# Fitting a Nanobody to the Helix and Loop Surface of a Bacterial Polyhydroxyalkanoic Acid System Protein

The target is a polyhydroxyalkanoic acid system protein from Bacteroidota, and the site considered here poses a mixed chemical problem. One part is greasy: a helix presents Phe75, Phe76, Met79, Phe80 and Ile84, with Tyr29 and Leu87 nearby. The other part is made of loops, where Asp31 and Arg32 carry opposite charges and Leu51, Gly52, Ser53 and Phe54 offer a mixture of polar groups and hydrophobic surface. A binder has to cover the first part with nonpolar side chains without leaving the polar groups of the second unsatisfied.

All structures and all binding outcomes described here are computed; none has been measured.

Target sequence: MKVTIPHSHTKEEAVLRIKSLLTELKTKYADRIRNVQETWEGDRGNFSMSLGSFSASGIIDVHPSDVEVNIDLPFFASMFSKQISNLIEEEAKKVLS

Starting nanobody sequence: QVKLEESGGGLVQAGGSLRLSCAASGSTFGLNGMGWFRQAPGKEREFVADIGLDGGKTYYADSVKGRFTIYRDNYKNTVYLQMNSLKPEDTAVYYCNALRIRELYYYWGQGTQVTVSS

This is the structural model for those sequences.
């Protein structure tokens, strides 16, 4: 599943804003998500998490004019990909605006 | 705050059938899906089946495909698991679950025991 969010910041500023969002989400949902992993190599972030028995992982690529999020979902969660994409787009737009 | 209540478990001979029910109550608006997991003694909880509450799309674990059917009551927040051709390997506690993506929340029932004798 792929979501692309445009931005008009520098690439470095966009990276900082995305990292700040991830920190905020970890705090906000600390009572619901488990096993959160986040690592960065320059402008590429890798993450994984668990929500009950549901798990997800993904790659965040920050480009000069957009942010590309690629998420791997278990097969049984693929029916929710549209709702998940909408949530990601909403949250990323808030911090990239 | 969603409450899930399972029913329909019990003892059945191999080759038999059972139907599990899971009724959701409370703040059920906006639930995206409901489903079933099971846990046998000494094993991890494993996925069995789920159903999307908007479109009714279903998914099954390979181990139950063709034997189990998940379906919902369109006018109630209730899902059913029809279990046919039961095997001793299907013996487990069956847990209902529900997903609300907007809040990143997974709700779980307390479970119902299914025991399949040979």
């Amino acid at each position: 599943m792929k979501v692309t969010i445009p931005h008009s910041h520098t690439k470095e500023e966009a990276v900082l804003r995305i990292k700040s969002l991830l920190t905020e989400l970890k705090t906000k949902y600390a009572d619901r998500i488990r096993n959160v992993q986040e690592t960065w190599e320059g402008d590429r972030g890798n993450f994984s998490m668990s929500l009950g028995s549901f798990s997800a992982s993904g790659i965040i690529d920050v480009h000069p004019s957009d942010v590309e999020v690629n998420i791997d979902l278990p097969f049984f969660a693929s029916m929710f990909s549209k709702q998940i994409s909408n949530l990601i787009e909403e949250e990323a737009k808030k911090v990239l605006s | 705050q969603v409450k899930l209540e399972e029913s329909g478990g019990g003892l059945v001979q191999a080759g038999g059938s059972l139907r599990l029910s899971c009724a959701a109550s409370g703040s059920t608006f906006g639930l995206n899906g409901m489903g079933w997991f099971r846990q046998a003694p000494g094993k991890e909880r494993e996925f069995v089946a789920d159903i999307g509450l908007d479109g009714g799309k279903t998914y099954y674990a390979d181990s139950v495909k063709g034997r189990f059917t998940i379906y919902r009551d369109n006018y109630k927040n209730t899902v059913y698991l029809q279990m046919n051709s039961l095997k001793p390997e299907d013996t487990a506690v069956y847990y209902c679950n529900a997903l609300r993506i907007r809040e990143l929340y997974y709700y779980w029932g307390q479970g119902t025991q299914v025991t399949v004798s040979s």

Residues are numbered sequentially along each chain as shown, not by an antibody scheme. In the starting model, the nanobody's Asn32 (CDR1), Asp50 and Tyr59 (CDR2) and Leu99 and Ile101 (CDR3) face the helix, while Glu103, Leu104, Tyr105 and Tyr106 (CDR3) reach Tyr29 and the loops. Framework residues Phe37 and Phe47 add contacts with Phe76. Each mutant below is compared with the incumbent, the best design so far.

## 1. L99R and Y105A

This mutant changes two CDR3 positions, L99R and Y105A. Its predicted affinity decreases sharply, and the incumbent stays. In the incumbent, Leu99 lies against the target's Phe80 and Tyr105 against its Arg32. The model finds no placement of the mutant clear enough to show new contacts. A likely reason is that one edit sets a charged side chain against a greasy ring while the other removes an aromatic one, but their shares cannot be separated.

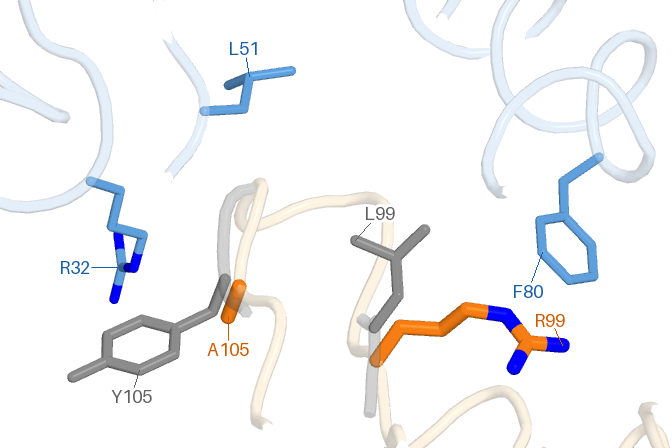
L99R and Y105A in close-up, with the old side chains in gray, the new ones in orange and the target's Arg32, Leu51 and Phe80 in blue. Throughout, dashed lines are the polar contacts of just the one model drawn; only those that persist from model to model count as bonds in the text.

## 2. G33T and Y105R

Here G33T in CDR1 is combined with Y105R in CDR3. The mutant is much less likely to bind, by the model, so the incumbent is unchanged. Gly33 only grazes the target's Phe80, whereas Tyr105 makes a fuller contact with Arg32. Once again no reliable placement emerges. The new arginine brings a positive charge towards the target's own arginine, which may be unfavorable, but the threonine is an equally open suspect.

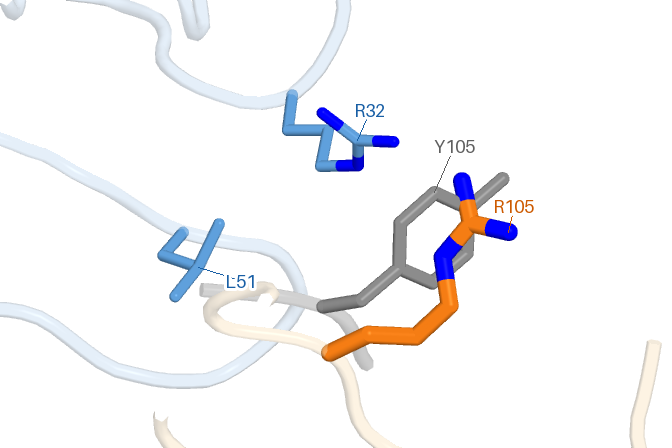
Y105R in close-up, with the target's Arg32 and Leu51 drawn.

## 3. Y105D

The single edit Y105D places an acid in CDR3 where the tyrosine meets the target's Arg32. The result is a predicted loss, plain rather than large, and the incumbent is kept. Opposite charges might have been expected to help, yet the model gives no dependable view of the aspartate's contacts. One inference is that this short side chain cannot replace the broad surface that tyrosine lays against Arg32.

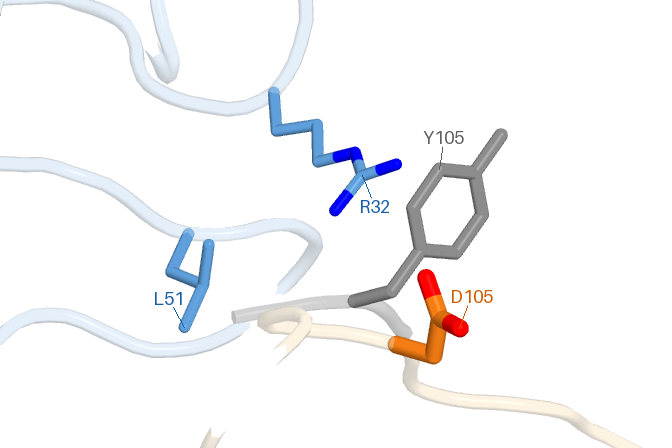
Y105D in close-up, with the target's Arg32 and Leu51 drawn.

## 4. Y105R and Y106E

Two neighboring CDR3 tyrosines are replaced together, by Y105R and Y106E. Predicted affinity increases by a large margin, and this mutant becomes the incumbent. Arg105 still lies along the target's Arg32, despite the like charges, and forms a salt bridge with Asp31. Tyr106 had touched only Phe54; Glu106 contacts Leu51, Gly52, Ser53 and Phe54, and hydrogen-bonds to both the backbone and the side chain of Ser53. The gain plausibly comes from matching a polar loop with polar, charged groups, though the pair does not show which edit matters more.

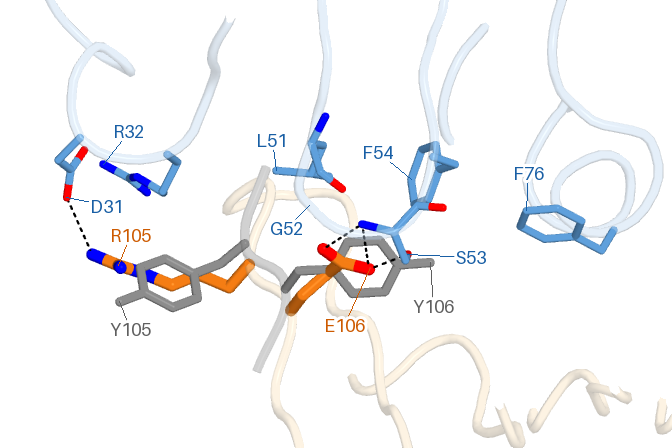
Y105R and Y106E in close-up, with the target's Asp31, Arg32, Leu51, Gly52, Ser53, Phe54 and Phe76 drawn.

## 5. I51R and L104R

This mutant carries I51R in CDR2 and L104R in CDR3. It is less likely to bind, by the model, and the incumbent holds its place. Ile51 had little contact with the target's Met79, and Arg51 has equally little with Phe75. Leu104 had been in contact with Tyr29 and Leu51; Arg104 instead hydrogen-bonds to the backbone of Met79, in a binder that now sits differently on the target. Charge at a nonpolar contact is a reasonable explanation for the loss, but the shifted placement and the paired edits leave it uncertain.

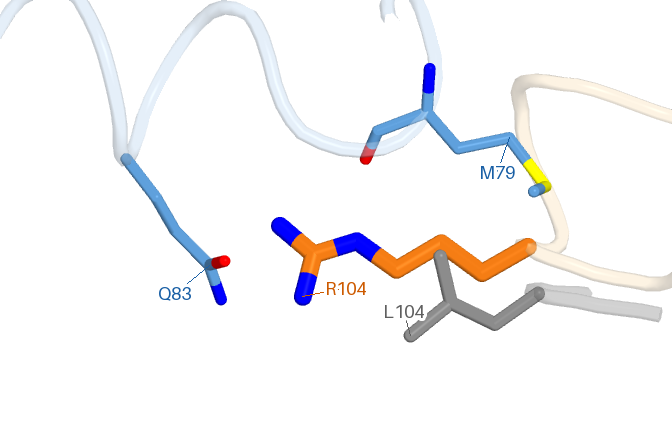
L104R in close-up, with the old binder laid onto the new pose and the target's Met79 and Gln83 drawn.

## 6. L104G

The single edit L104G removes the side chain at the same CDR3 position. A large predicted loss follows, and the incumbent remains. Leucine had filled the space beside the target's Tyr29 and Leu51, and glycine has nothing to put there. The model cannot settle the mutant into a trustworthy position, which is consistent with the loss of a needed hydrophobic contact.

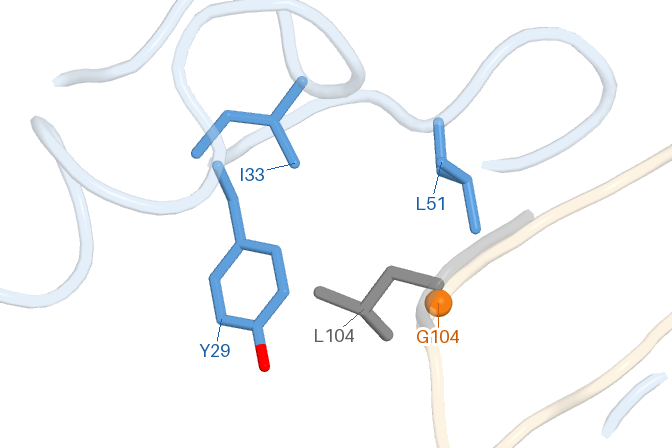
L104G in close-up, with the mutant laid onto the earlier design's pose and the target's Tyr29, Ile33 and Leu51 drawn.

## 7. I101Y

I101Y exchanges a compact aliphatic residue in CDR3 for a larger aromatic one. Predicted affinity decreases strongly, leaving the incumbent in place. Ile101 rests on the target helix, touching Phe80, Gln83 and Ile84. No new contacts can be read for Tyr101, because its modelled position is unreliable. The added bulk may be more than this part of the interface can accommodate.

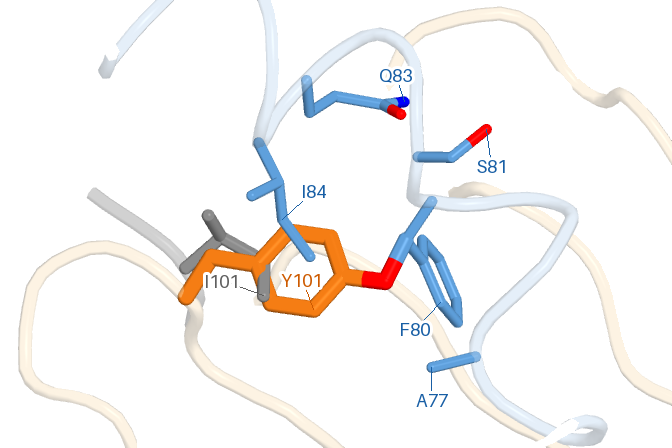
I101Y in close-up, with the target's Ala77, Phe80, Ser81, Gln83 and Ile84 drawn.

## 8. N32D and L104I

N32D in CDR1 is paired with L104I in CDR3. Predicted affinity increases plainly, and the mutant takes over as the incumbent. Asp32 keeps the contact with the target's Phe80 that Asn32 had. Ile104 stays against Tyr29 but trades Leu51 for Leu87, so the position remains hydrophobic. Elsewhere, Glu106 gains a hydrogen bond to the backbone of Gly52. That added bond may contribute to the gain, but neither edit can be credited alone.

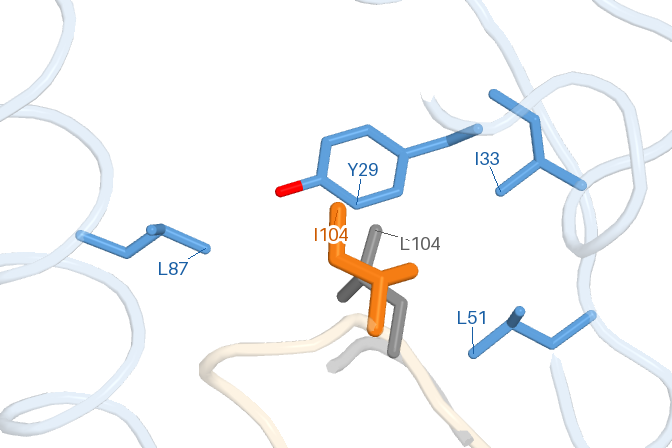
L104I in close-up, with the target's Tyr29, Ile33, Leu51 and Leu87 drawn.

## 9. L99I

L99I changes only the branching of a nonpolar CDR3 side chain. It brings a further predicted gain, again a plain one, and becomes the incumbent. Leu99 had been in contact with the target's Phe54 and Phe80, and Ile99 touches the same two rings. The swap preserves the hydrophobic match, but the listed contacts do not explain why isoleucine comes out ahead.

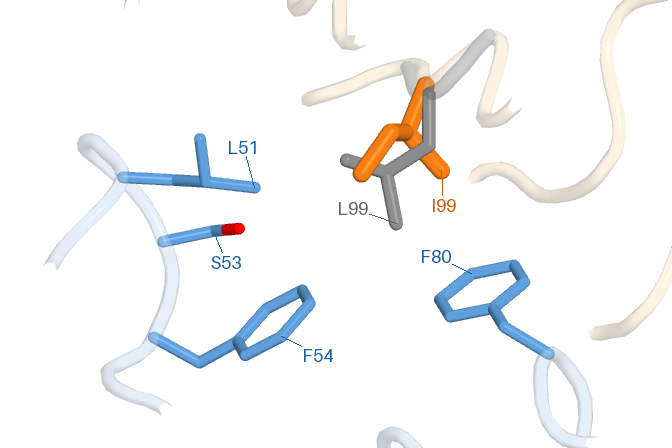
L99I in close-up, with the target's Leu51, Ser53, Phe54 and Phe80 drawn.

## 10. N97L and R105S

Two CDR3 edits, N97L and R105S, are made together. The mutant is far less likely to bind, by the model, and the incumbent stays. Leu97 adds only a marginal touch on the target's Phe54 to the slight one that Asn97 had on Ser53. Ser105 merely grazes Arg32, where Arg105 had lain along it. Phe37 also loses Ser53, Tyr59 loses Phe76, and Ile104 exchanges Leu87 for Leu51. Serine is probably too short to replace the arginine's contact, although N97L may share in the loss.

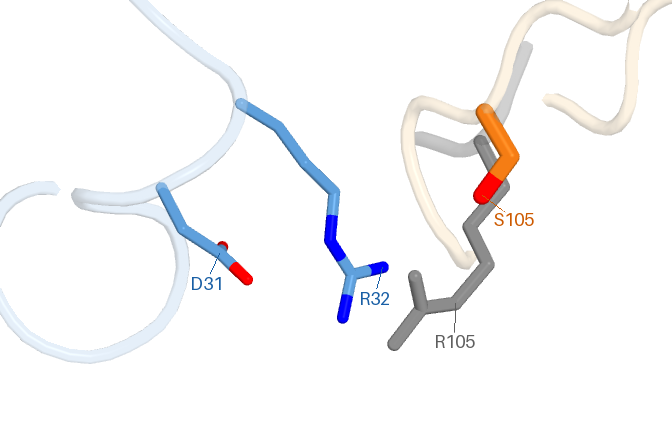
R105S in close-up, with the target's Asp31 and Arg32 drawn.

## 11. Y59M

Y59M replaces an aromatic CDR2 residue with a flexible nonpolar one. This is a plain predicted loss, and the incumbent is retained. Tyr59 spans the target's Phe75, Phe76 and Met79; Met59 keeps Phe75 and Met79 but gives up Phe76. Contacts also disappear between Asp50 and Phe76, Ile104 and Leu87, and Trp108 and Gly52. An aromatic ring seems to suit this cluster better than a merely hydrophobic chain.

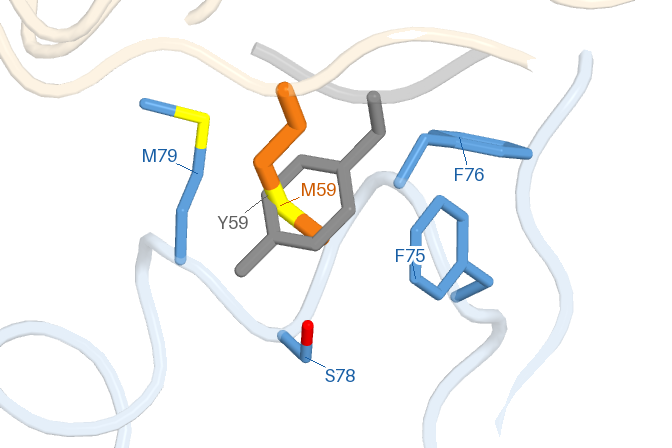
Y59M in close-up, with the target's Phe75, Phe76, Ser78 and Met79 drawn.

## 12. I99V and E106R

I99V trims one CDR3 side chain, while E106R reverses the charge of another. Together they cause a large predicted loss, so the incumbent is unchanged. The binder shifts to a different placement: Val99 touches the target's Phe75, Phe76 and Met79 rather than Phe54 and Phe80, and Arg106 lies on Met79. The hydrogen bonds that Glu106 made with Gly52 and Ser53 are gone. Their absence is a plausible cause, but the valine's part remains unknown.

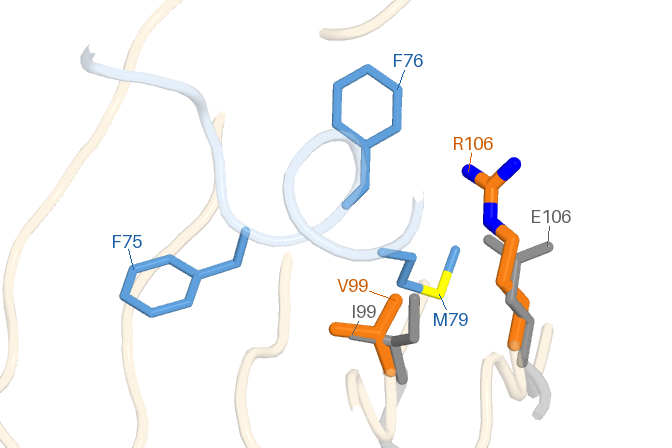
I99V and E106R in close-up, with the old binder laid onto the new pose and the target's Phe75, Phe76 and Met79 drawn.

## 13. E103D and R105Y

E103D shortens an acid in CDR3, and R105Y restores the tyrosine of the starting design. Predicted affinity decreases plainly, and the incumbent survives. Residue 103 uses its backbone to hydrogen-bond to the target's Arg32, and that bond persists with aspartate. Tyr105 still covers Arg32 and removes the like charge beside it. Nearby, Ile104 gains Leu51 and Glu106 gains Phe54, but Glu106 loses its bond to the backbone of Gly52, and Trp108 loses contact with Gly52. The weaker hold on Gly52 may matter, with the two edits' effects still entangled.

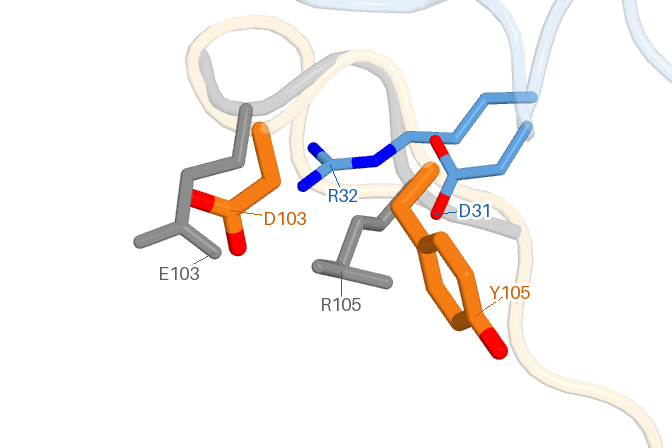
E103D and R105Y in close-up, with the target's Asp31 and Arg32 drawn.

## 14. G33L and Y59R

G33L adds a large side chain in CDR1, and Y59R puts a positive charge in CDR2. The model makes this mutant much less likely to bind, and the incumbent stays. Gly33 barely meets the target's Phe80, while Tyr59 covers Phe75, Phe76 and Met79. The mutant has no well-defined modelled placement. Charge in that greasy cluster is a likely problem, but the bulk at position 33 could also contribute.

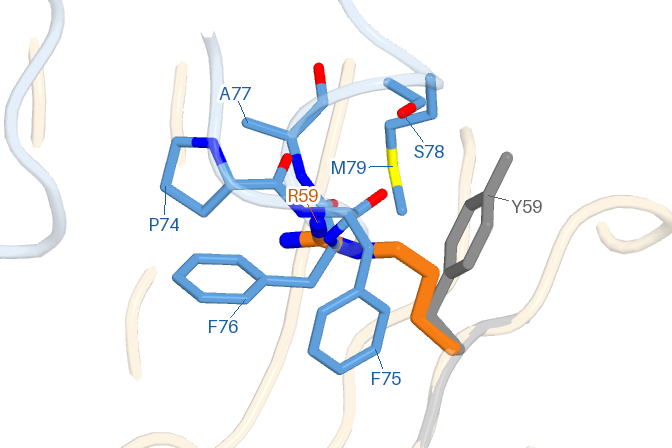
Y59R in close-up, with the mutant laid onto the earlier design's pose and the target's Pro74, Phe75, Phe76, Ala77, Ser78 and Met79 drawn.

## 15. Y59F

Y59F removes only the hydroxyl group from the CDR2 tyrosine. Predicted affinity is essentially unchanged, and the incumbent is kept. Phe59 touches the same target residues as Tyr59: Phe75, Phe76 and Met79. The aromatic ring therefore appears to do most of the work here, with the hydroxyl adding little.

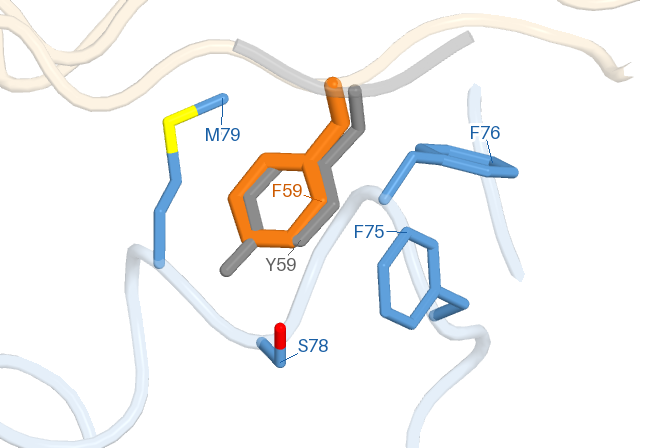
Y59F in close-up, with the target's Phe75, Phe76, Ser78 and Met79 drawn.

## 16. I101Y and E106H

I101Y returns, now alongside E106H, also in CDR3. The outcome is a large predicted loss, and the incumbent does not change. Ile101 covers the target's Phe80, Gln83 and Ile84, while Glu106 hydrogen-bonds to Gly52 and Ser53. The mutant's own contacts are too uncertain to interpret. Since I101Y alone already gives a large predicted loss in an earlier background, this pair says little about histidine at 106.

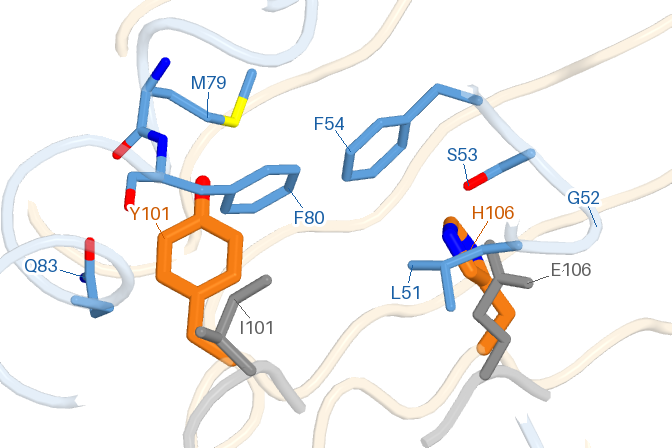
I101Y and E106H in close-up, with the mutant laid onto the earlier design's pose and the target's Leu51, Gly52, Ser53, Phe54, Met79, Phe80 and Gln83 drawn.

## 17. D50G and I101L

D50G strips a CDR2 side chain, and I101L makes a conservative change in CDR3. Predicted affinity nevertheless decreases greatly, and the incumbent stands. Asp50 had touched the target's Phe76 and Met79; Gly50 only brushes Met79. Leu101 keeps Phe80 and Ile84 but loses Gln83. New contacts appear, including a hydrogen bond from the backbone of Arg102 to Tyr29, while Ile104 loses Leu87, Glu106 loses its bond to the backbone of Gly52, and Trp108 loses Gly52. Lost contacts at both edited positions may contribute, in proportions that cannot be resolved.

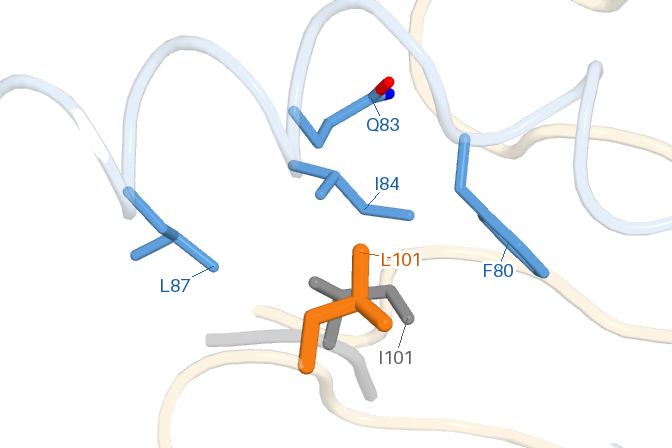
I101L in close-up, with the target's Phe80, Gln83, Ile84 and Leu87 drawn.

## The resulting design

The best design overall is the incumbent established by L99I. It differs from the start by N32D, L99I, L104I, Y105R and Y106E, and the model predicts a large gain in affinity over that start.

Final nanobody sequence: QVKLEESGGGLVQAGGSLRLSCAASGSTFGLDGMGWFRQAPGKEREFVADIGLDGGKTYYADSVKGRFTIYRDNYKNTVYLQMNSLKPEDTAVYYCNAIRIREIREYWGQGTQVTVSS

Its modelled interface is well defined. Besides the contacts already described, Asp32 hydrogen-bonds to the target's Gln83, Arg102 forms a salt bridge with Glu90, and framework Arg45 hydrogen-bonds to the backbone of Gly52.

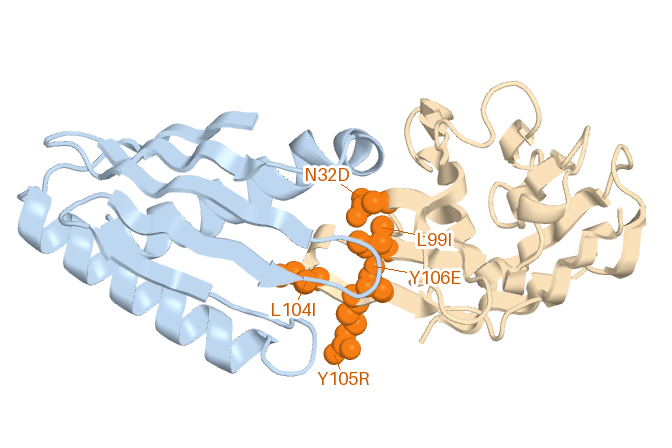
The whole final complex, with the target in pale blue, the binder in pale orange and the side chains that differ from the start shown as orange spheres.

## What this target wants from a binder

Against the helix, the predictions favor nonpolar side chains of the right shape. Position 59 wants an aromatic ring: tyrosine and phenylalanine are predicted to be equivalent, and methionine is weaker. Isoleucine is the best residue tried at 101, where tyrosine is strongly disfavored; leucine was tested only together with D50G. Position 99 favors isoleucine over leucine, although the contacts do not say why. Position 104 needs a hydrophobic side chain, since glycine there brings a large predicted loss; isoleucine did well, but only alongside N32D.

At the loops, the predictions favor polar and charged groups that meet specific partners. Glutamate at 106 is the best supported choice, through its hydrogen bonds to Gly52 and Ser53. Arginine at 105 works beside it, lying along Arg32 even though the charges are alike. Aspartate alone at 105 was predicted to be worse than the original tyrosine, and the mutants with alanine or serine there also lost, though each carried a second edit.

The changes to avoid are charge within the greasy contacts, loss of side chains that fill them, and extra bulk at 101. Arginine at 59, 99 or 104 appeared only in losing mutants, always with another edit, so that warning is consistent but not isolated. The same caution applies to enlarging Gly33 and to removing Asp50.